Interviewer: This site on a VCBS repeat-containing protein from Ktedonobacteria is largely made of strands, with greasy side chains among polar and charged ones. How does a helical minibinder cover the former without stranding the latter away from water?

Designer: It has to match both shape and polarity. The structures and binding effects here all come from computation, not experiment.

Interviewer: The target sequence is: MPRTFQIDARVGHNEQGSTASHFIAQNLHGRILVIEMPGGDVTKARVYTGPQLYGKDDDLIPVTLQFQDVNHDGRPDMIVEFKDTRLIYANDGTGFRPASAADDGLQVLPVQ

The starting binder is: DESDIAKAIAKIIVDYFKKMAKKIKGKKMDSKEIMKLLKDAIKAVKDYVGEITDEDEAELLELLEAMVEFFERERKKKR

Here is the predicted structure of the unmutated complex.
């Protein structure tokens, strides 16, 4: 069973030309991991990490990504999904940062 | 550790990929270079964490192969 999720998305991180960035997500030994590969310059790849999962068989849980503007700043934010959990990484224009409880009014709408 | 171990592993993988991508300078990464990248990156991970499971190694190889495939896709767009 593939444990690697991949998706292209335009997220406004200085992608060269009209090329979307490529995102790779994995559950590596219970740790959630995302790599962002900016379109046009793969040498600027970035790493983001989620939590360590400690439950039985949590290293088998698939991880997916979606991108929505959840703080209404006009930039798609990164939403990391696994089990019943959604983690939000706010887009600051150059990268993603984990959203905190202090972030205002975050709303995730169903994809599709 | 203070940095999470998965973040350190991912950084090792990405750093080896970036180093190979810069060395190739936009040329095609042939099968020998791909195999060297895969082997060297996995060895570096094992040097950092000790042993990894066969399943974890397979996942890291999938990660590297996805990065190489995207590198090829981007290289073709510049030509």
């Amino acid at each position: 069973m593939p444990r690697t999720f991949q998706i292209d998305a335009r997220v406004g991180h200085n992608e060269q030309g009209s090329t979307a960035s490529h995102f790779i997500a994995q559950n590596l030994h219970g740790r959630i991991l995302v790599i962002e590969m900016p379109g046009g310059d793969v040498t600027k790849a970035r790493v983001y990490t989620g939590p360590q999962l400690y439950g039985k068989d949590d290293d088998l849980i698939p991880v997916t990504l979606q991108f929505q503007d959840v703080n209404h700043d006009g930039r798609p934010d990164m939403i990391v999904e696994f089990k019943d959990t959604r983690l939000i990484y706010a887009n600051d224009g150059t990268g993603f940062r984990p959203a905190s409880a202090a972030d205002d009014g975050l709303q995730v709408l169903p994809v599709q | 550790d203070e940095s999470d171990i998965a973040k350190a592993i991912a950084k090792i993988i990405v750093d080896y990929f970036k180093k190979m991508a810069k060395k190739i300078k936009g040329k095609k990464m042939d099968s020998k270079e791909i195999m060297k990248l895969l082997k060297d990156a996995i060895k570096a991970v094992k040097d950092y964490v000790g042993e990894i499971t066969d399943e974890d190694e397979a996942e890291l190889l999938e990660l590297l192969e996805a990065m190489v495939e995207f590198f090829e896709r981007e290289r073709k767009k510049k030509r």

Each round alters the binder and is compared with the baseline, the leading design at that point. Rate alanine 21 to glycine with aspartate 56 to glutamate.

Designer: Harmful, most likely, so the baseline stays. In helix 3, Asp56 touches target Leu28 and hydrogen-bonds to His29; the longer glutamate only rests against His29. Position 21 in helix 1 hardly reaches the target either way, but glycine can weaken a helix, so either substitution could be responsible.

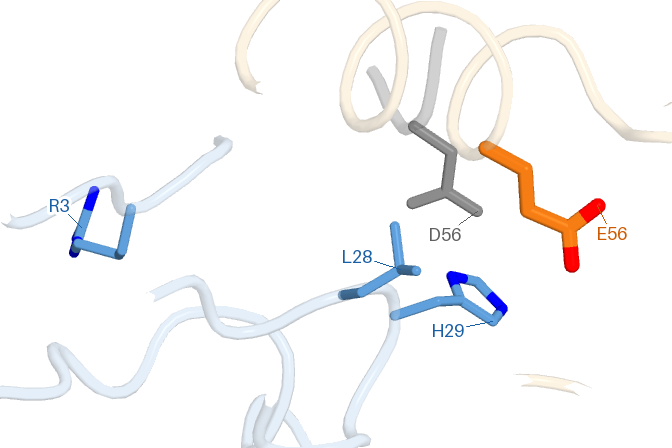
Aspartate 56 to glutamate near target Arg3, Leu28 and His29, with the old side chain gray, the new one orange and target residues blue. In every panel, a dashed line is a polar contact in that particular model; the text counts only contacts that most of the models share.

Interviewer: Give a verdict on lysine 7 to threonine with glutamate 74 to valine: tighter, looser or the same?

Designer: Tighter, by prediction, and both enter the baseline. Position 7 keeps touching target Thr49. Position 74 trades a hydrogen bond to the Gly40 backbone for nonpolar contact with Val42. Nearby, binder Phe70 gains target Ser21 and Gly39, and binder Arg73 bonds to His22. That end of helix 3 may sit better, though neither substitution is isolated.

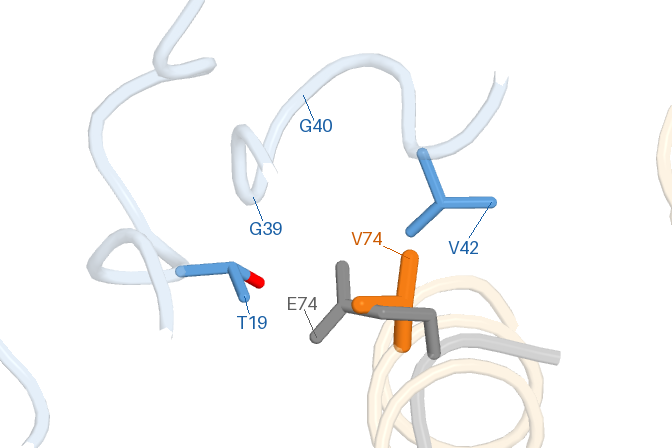
Glutamate 74 to valine near target Gly39, Gly40 and Val42.

Interviewer: Say whether glutamate 59 to glutamine raises binding.

Designer: It does in the model, and it is carried forward. The salt bridge to target Arg3 goes, but glutamine still touches that residue, meets Gln26 and hydrogen-bonds to the Asn27 backbone. An amide can donate a hydrogen bond where a carboxylate cannot, which may explain the gain.

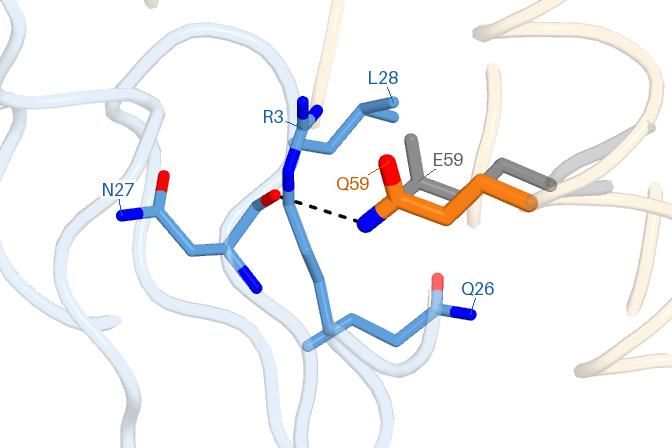
Glutamate 59 to glutamine near target Arg3, Gln26 and Asn27.

Interviewer: How do you rate lysine 18 to tyrosine with phenylalanine 70 to arginine?

Designer: Very harmful, most likely. Phe70 lies against target Thr19, Ser21, His22, Met37, Gly39 and Val42. Of those, arginine keeps only His22 and Met37. It bonds to the Ala20 backbone and pairs with Asp8, but binder Arg73 loses that partner. Tyr18 also gives up lysine's hydrogen bond to the target's Ala45 backbone, so both helices lose contacts.

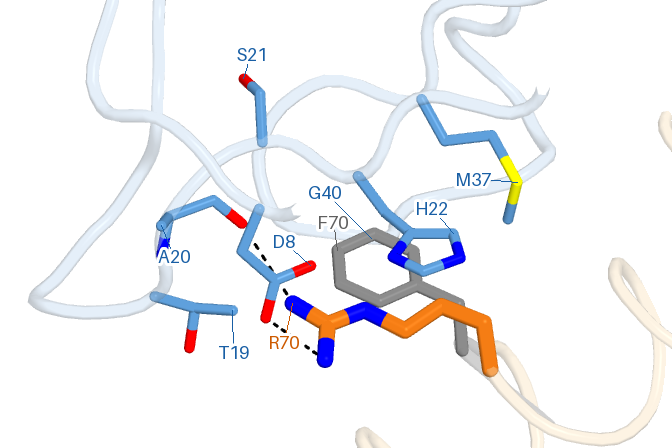
Phenylalanine 70 to arginine near target Asp8, Ala20, His22 and Met37.

Interviewer: Your verdict on lysine 22 to arginine with phenylalanine 70 to methionine?

Designer: Predicted looser. Arg22 adds a hydrogen bond to the backbone of target Thr43, but Met70 loses Thr19, Ser21, Gly39 and Val42. I suspect a flexible chain cannot cover the surface a flat ring does.

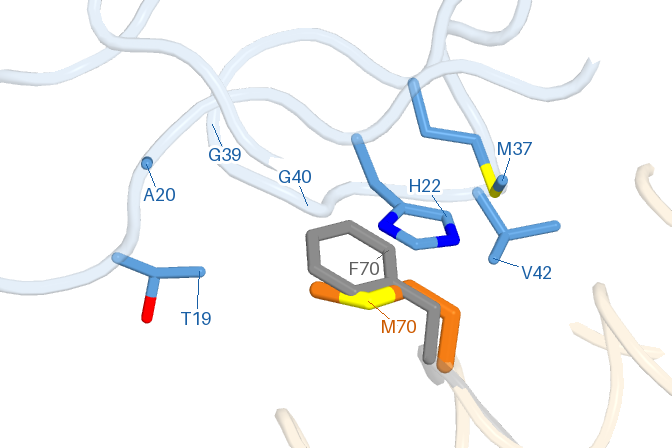
Phenylalanine 70 to methionine near target His22, Met37 and Gly40.

Interviewer: Does alanine 6 to leucine raise binding?

Designer: It doesn't; computed binding is flat, so it is not kept. Leucine extends this helix 1 contact from target Arg31 to Leu28 and His29. Binder Ser3 loses a backbone hydrogen bond to Arg31, perhaps offsetting that.

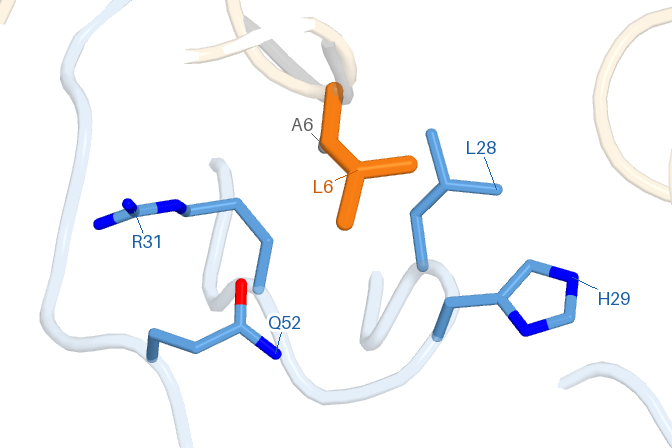
Alanine 6 to leucine near target Leu28, His29 and Arg31.

Interviewer: Rate leucine 63 to glycine with phenylalanine 71 to methionine.

Designer: Neutral, most likely. Glycine gives up leucine's hold on target Ile24 and Ile35, while Met71 still meets Val42. Binder Met67 reaches Ile35 and binder Asp56 pairs with Arg3, which may compensate.

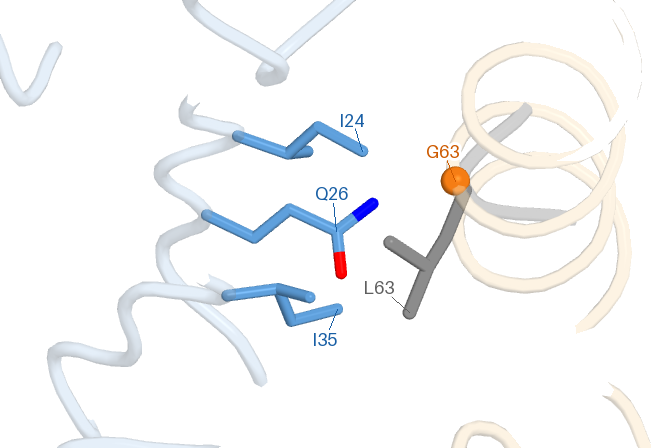
Leucine 63 to glycine near target Ile24, Gln26 and Ile35.

Interviewer: Glutamate 62 to aspartate: tighter, looser or the same?

Designer: The same, by prediction. The shorter acid loses its hydrogen bond to target Thr4, suggesting that bond contributes little.

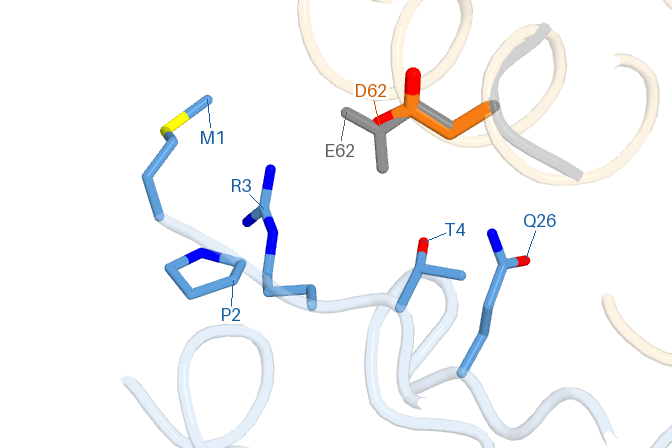
Glutamate 62 to aspartate near target Arg3 and Thr4.

Interviewer: Say whether leucine 63 to methionine with phenylalanine 70 to leucine raises binding.

Designer: It doesn't; it lowers predicted binding. Met63 keeps target Ile35 and exchanges Ile24 for Gln26. Leu70 loses the same partners as Met70, and binder Phe17 loses target Met37. Greasiness alone seems insufficient at 70, though this pair cannot settle it.

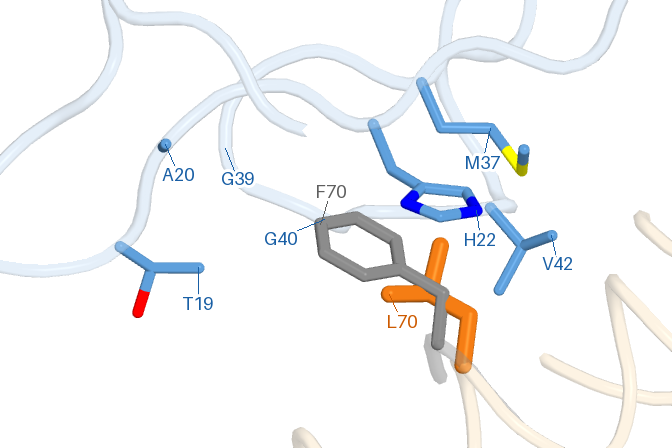
Phenylalanine 70 to leucine near target His22, Met37 and Gly40.

Interviewer: Rate tyrosine 16 to glutamine with alanine 66 to isoleucine.

Designer: Probably neutral. Neither residue at 16 makes lasting contact with the target. Ile66 adds target Gln6 to alanine's contact with Ile24, while binder Ser3 loses its hydrogen bonds to Arg31.

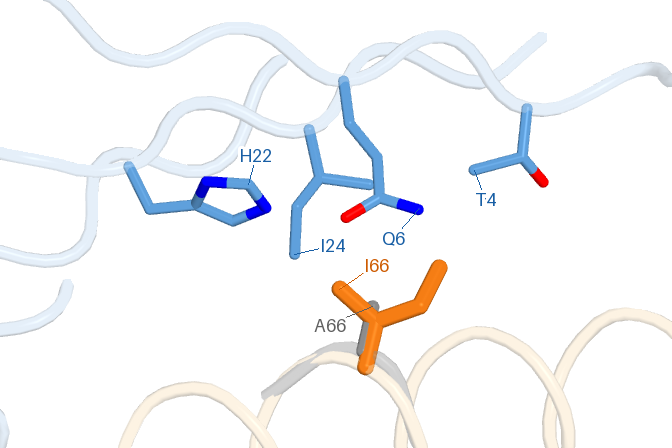
Alanine 66 to isoleucine near target Gln6 and Ile24.

Interviewer: Your verdict on leucine 63 to methionine alone?

Designer: Expected to be the same. It again shifts from target Ile24 to Gln26 while holding Ile35. That points to Leu70 as the likelier cause of the earlier pair's loss.

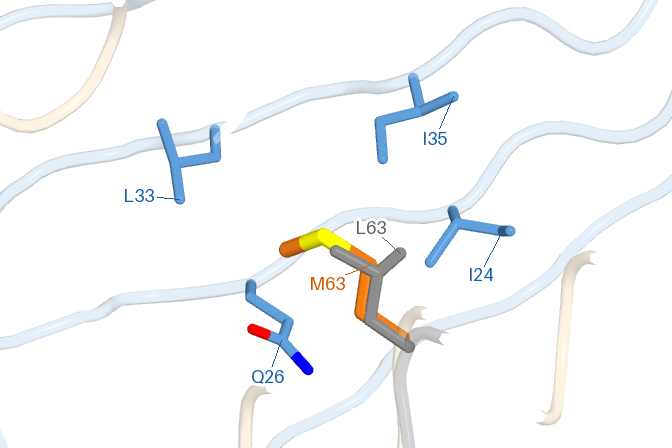
Leucine 63 to methionine near target Ile24, Gln26 and Ile35.

Interviewer: Does lysine 11 to arginine raise binding?

Designer: No, modelled binding is flat. Both side chains carry the same charge and only graze target Val47.

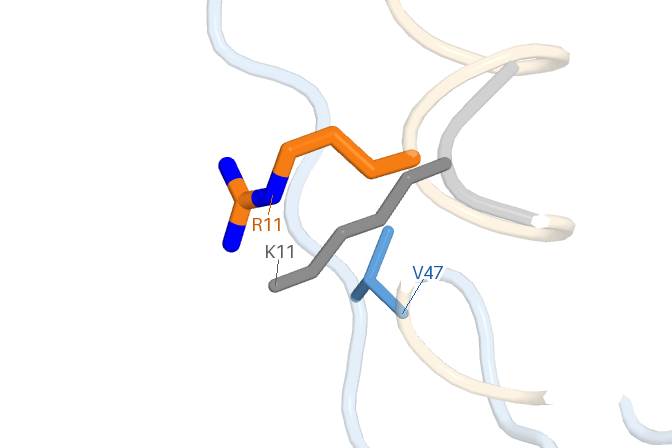
Lysine 11 to arginine near target Val47.

Interviewer: Rate alanine 66 to isoleucine by itself.

Designer: Neutral, most likely. It touches target Gln6 and Ile24 as before. There is room for bulk, but covering a polar glutamine may earn little.

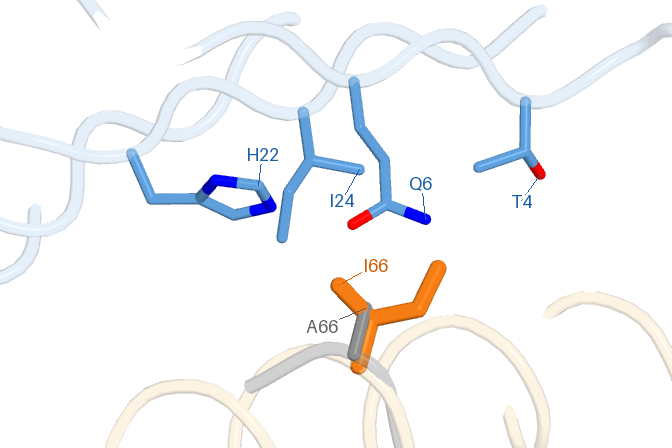
Alanine 66 to isoleucine near target Gln6, His22 and Ile24.

Interviewer: Give a verdict on lysine 77 to arginine.

Designer: The same, by prediction. Near the end of helix 3, either residue merely brushes target Ser18 and Thr19.

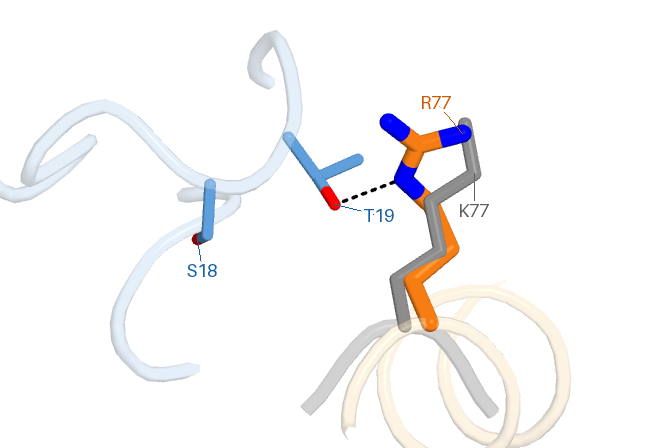
Lysine 77 to arginine near target Ser18 and Thr19.

Interviewer: Say whether methionine 67 to alanine with phenylalanine 70 to tyrosine raises binding.

Designer: It doesn't; predicted binding falls sharply. Ala67 no longer reaches target Met37, and Tyr70 keeps only His22 and Met37. Binder Lys18 also loses its bond to the Ala45 backbone. The added hydroxyl may not fit, or the ring may need Met67 beside it; the pair cannot separate those explanations.

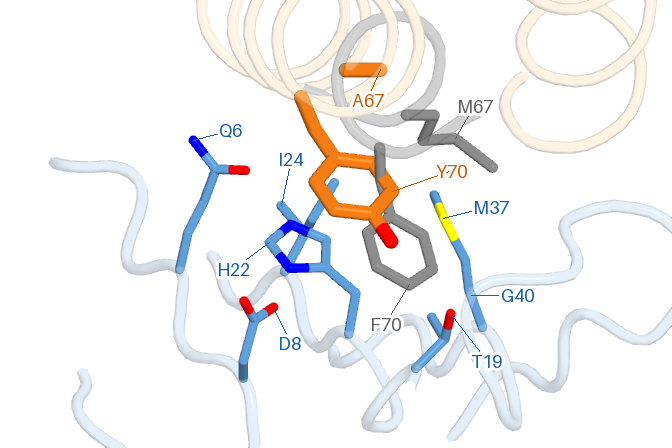
Phenylalanine 70 to tyrosine and methionine 67 to alanine near target His22, Ile24 and Met37.

Interviewer: Rate alanine 6 to leucine with glutamate 55 to arginine.

Designer: Beneficial, most likely, and both join the baseline. Leu6 again spans target Leu28, His29 and Arg31. In helix 3, position 55 swaps a salt bridge with target Arg3 for one with target Asp59 and touches Met1, as binder Ala58 now does. Since Leu6 alone is neutral, I infer that the charge reversal helps, possibly together with the leucine.

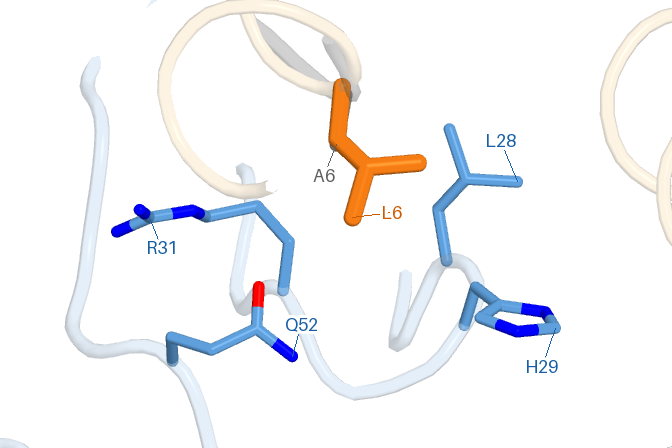
Alanine 6 to leucine near target Leu28, His29 and Arg31.

Interviewer: Your verdict on glutamate 2 to methionine with alanine 66 to isoleucine?

Designer: Computed to be the same. Position 2 stays clear of the target, and Ile66 once more adds target Gln6 without apparent benefit.

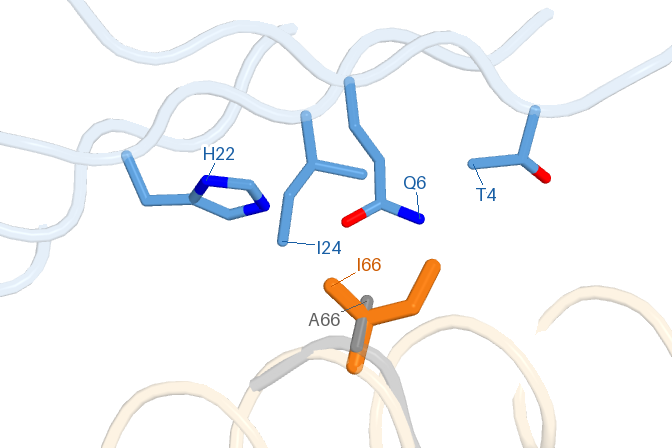
Alanine 66 to isoleucine near target Thr4, Gln6 and Ile24.

Interviewer: Do lysine 11 to serine and glutamine 59 to tyrosine raise binding?

Designer: They don't; they lower it in the model. Serine largely loses the contact that Lys11 now makes with target Val47. Tyr59 touches Arg3 and Leu28 but loses the Asn27 backbone bond, and binder positions 55, 58 and 59 all leave target Met1. That fits a preference for the amide, though serine may contribute.

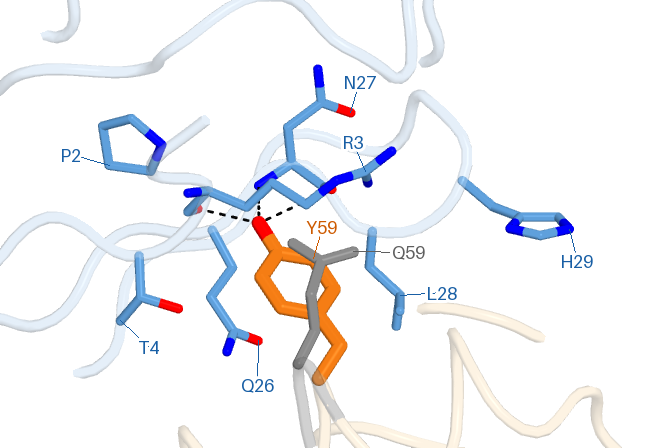
Glutamine 59 to tyrosine near target Arg3, Gln26, Asn27 and Leu28.

Interviewer: Rate glutamate 62 to aspartate with leucine 63 to serine.

Designer: Neutral, most likely. This time Asp62 keeps the hydrogen bond to target Thr4. Ser63 trades contact with Ile24 and Ile35 for a bond to Gln26, and binder Met67 again reaches Ile35, perhaps filling in.

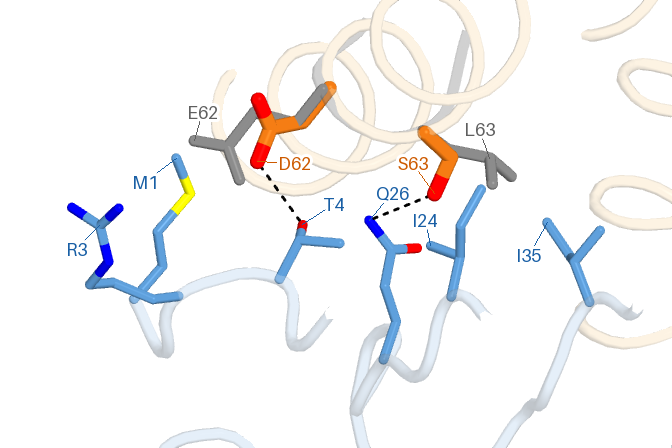
Leucine 63 to serine and glutamate 62 to aspartate near target Thr4, Ile24, Gln26 and Ile35.

Interviewer: Which design comes out best overall?

Designer: The one carrying Leu6, Thr7, Arg55, Gln59 and Val74. It is predicted to bind far better than the start, with a confidently modelled interface.

Its sequence is: DESDILTAIAKIIVDYFKKMAKKIKGKKMDSKEIMKLLKDAIKAVKDYVGEITDRDEAQLLELLEAMVEFFERVRKKKR

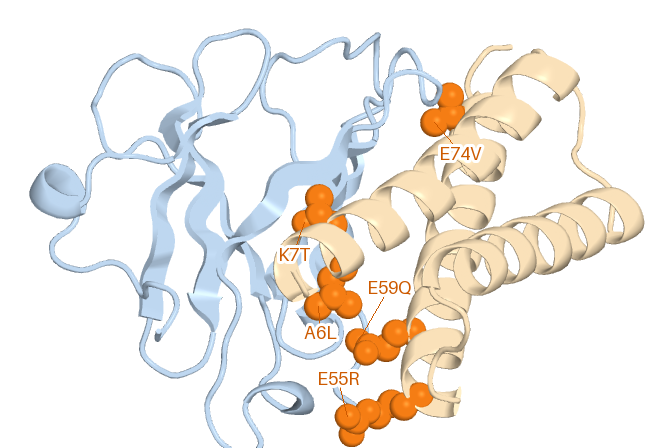
The final complex, with the target pale blue, the binder pale orange and side chains that differ from the start as orange spheres.

Interviewer: What does this target want from a binder?

Designer: The predictions favor a nonpolar face on helices 1 and 3. Binder Ala10 and Val14 cover target Leu33, Ile35 and Val47, while Phe17, Met67, Phe70, Phe71 and Val74 gather around target Met37 and Val42. Phenylalanine looks especially important at 70: every design replacing it fares worse, although each carries another substitution.

Around that face, they favor specific polar partners: glutamine at 59 for the target's Asn27 backbone, arginine at 55 for its Asp59, aspartate at 56 for its His29 and lysine at 18 for its Ala45 backbone. Positions 62, 63 and 66 tolerate change, and the substitutions at 2, 16 and 77 bring no predicted gain.

They argue against replacing Phe70, shrinking Met67 along with it, or putting an acid or a bulky ring at 59. They also caution against assuming that an extra contact means tighter binding.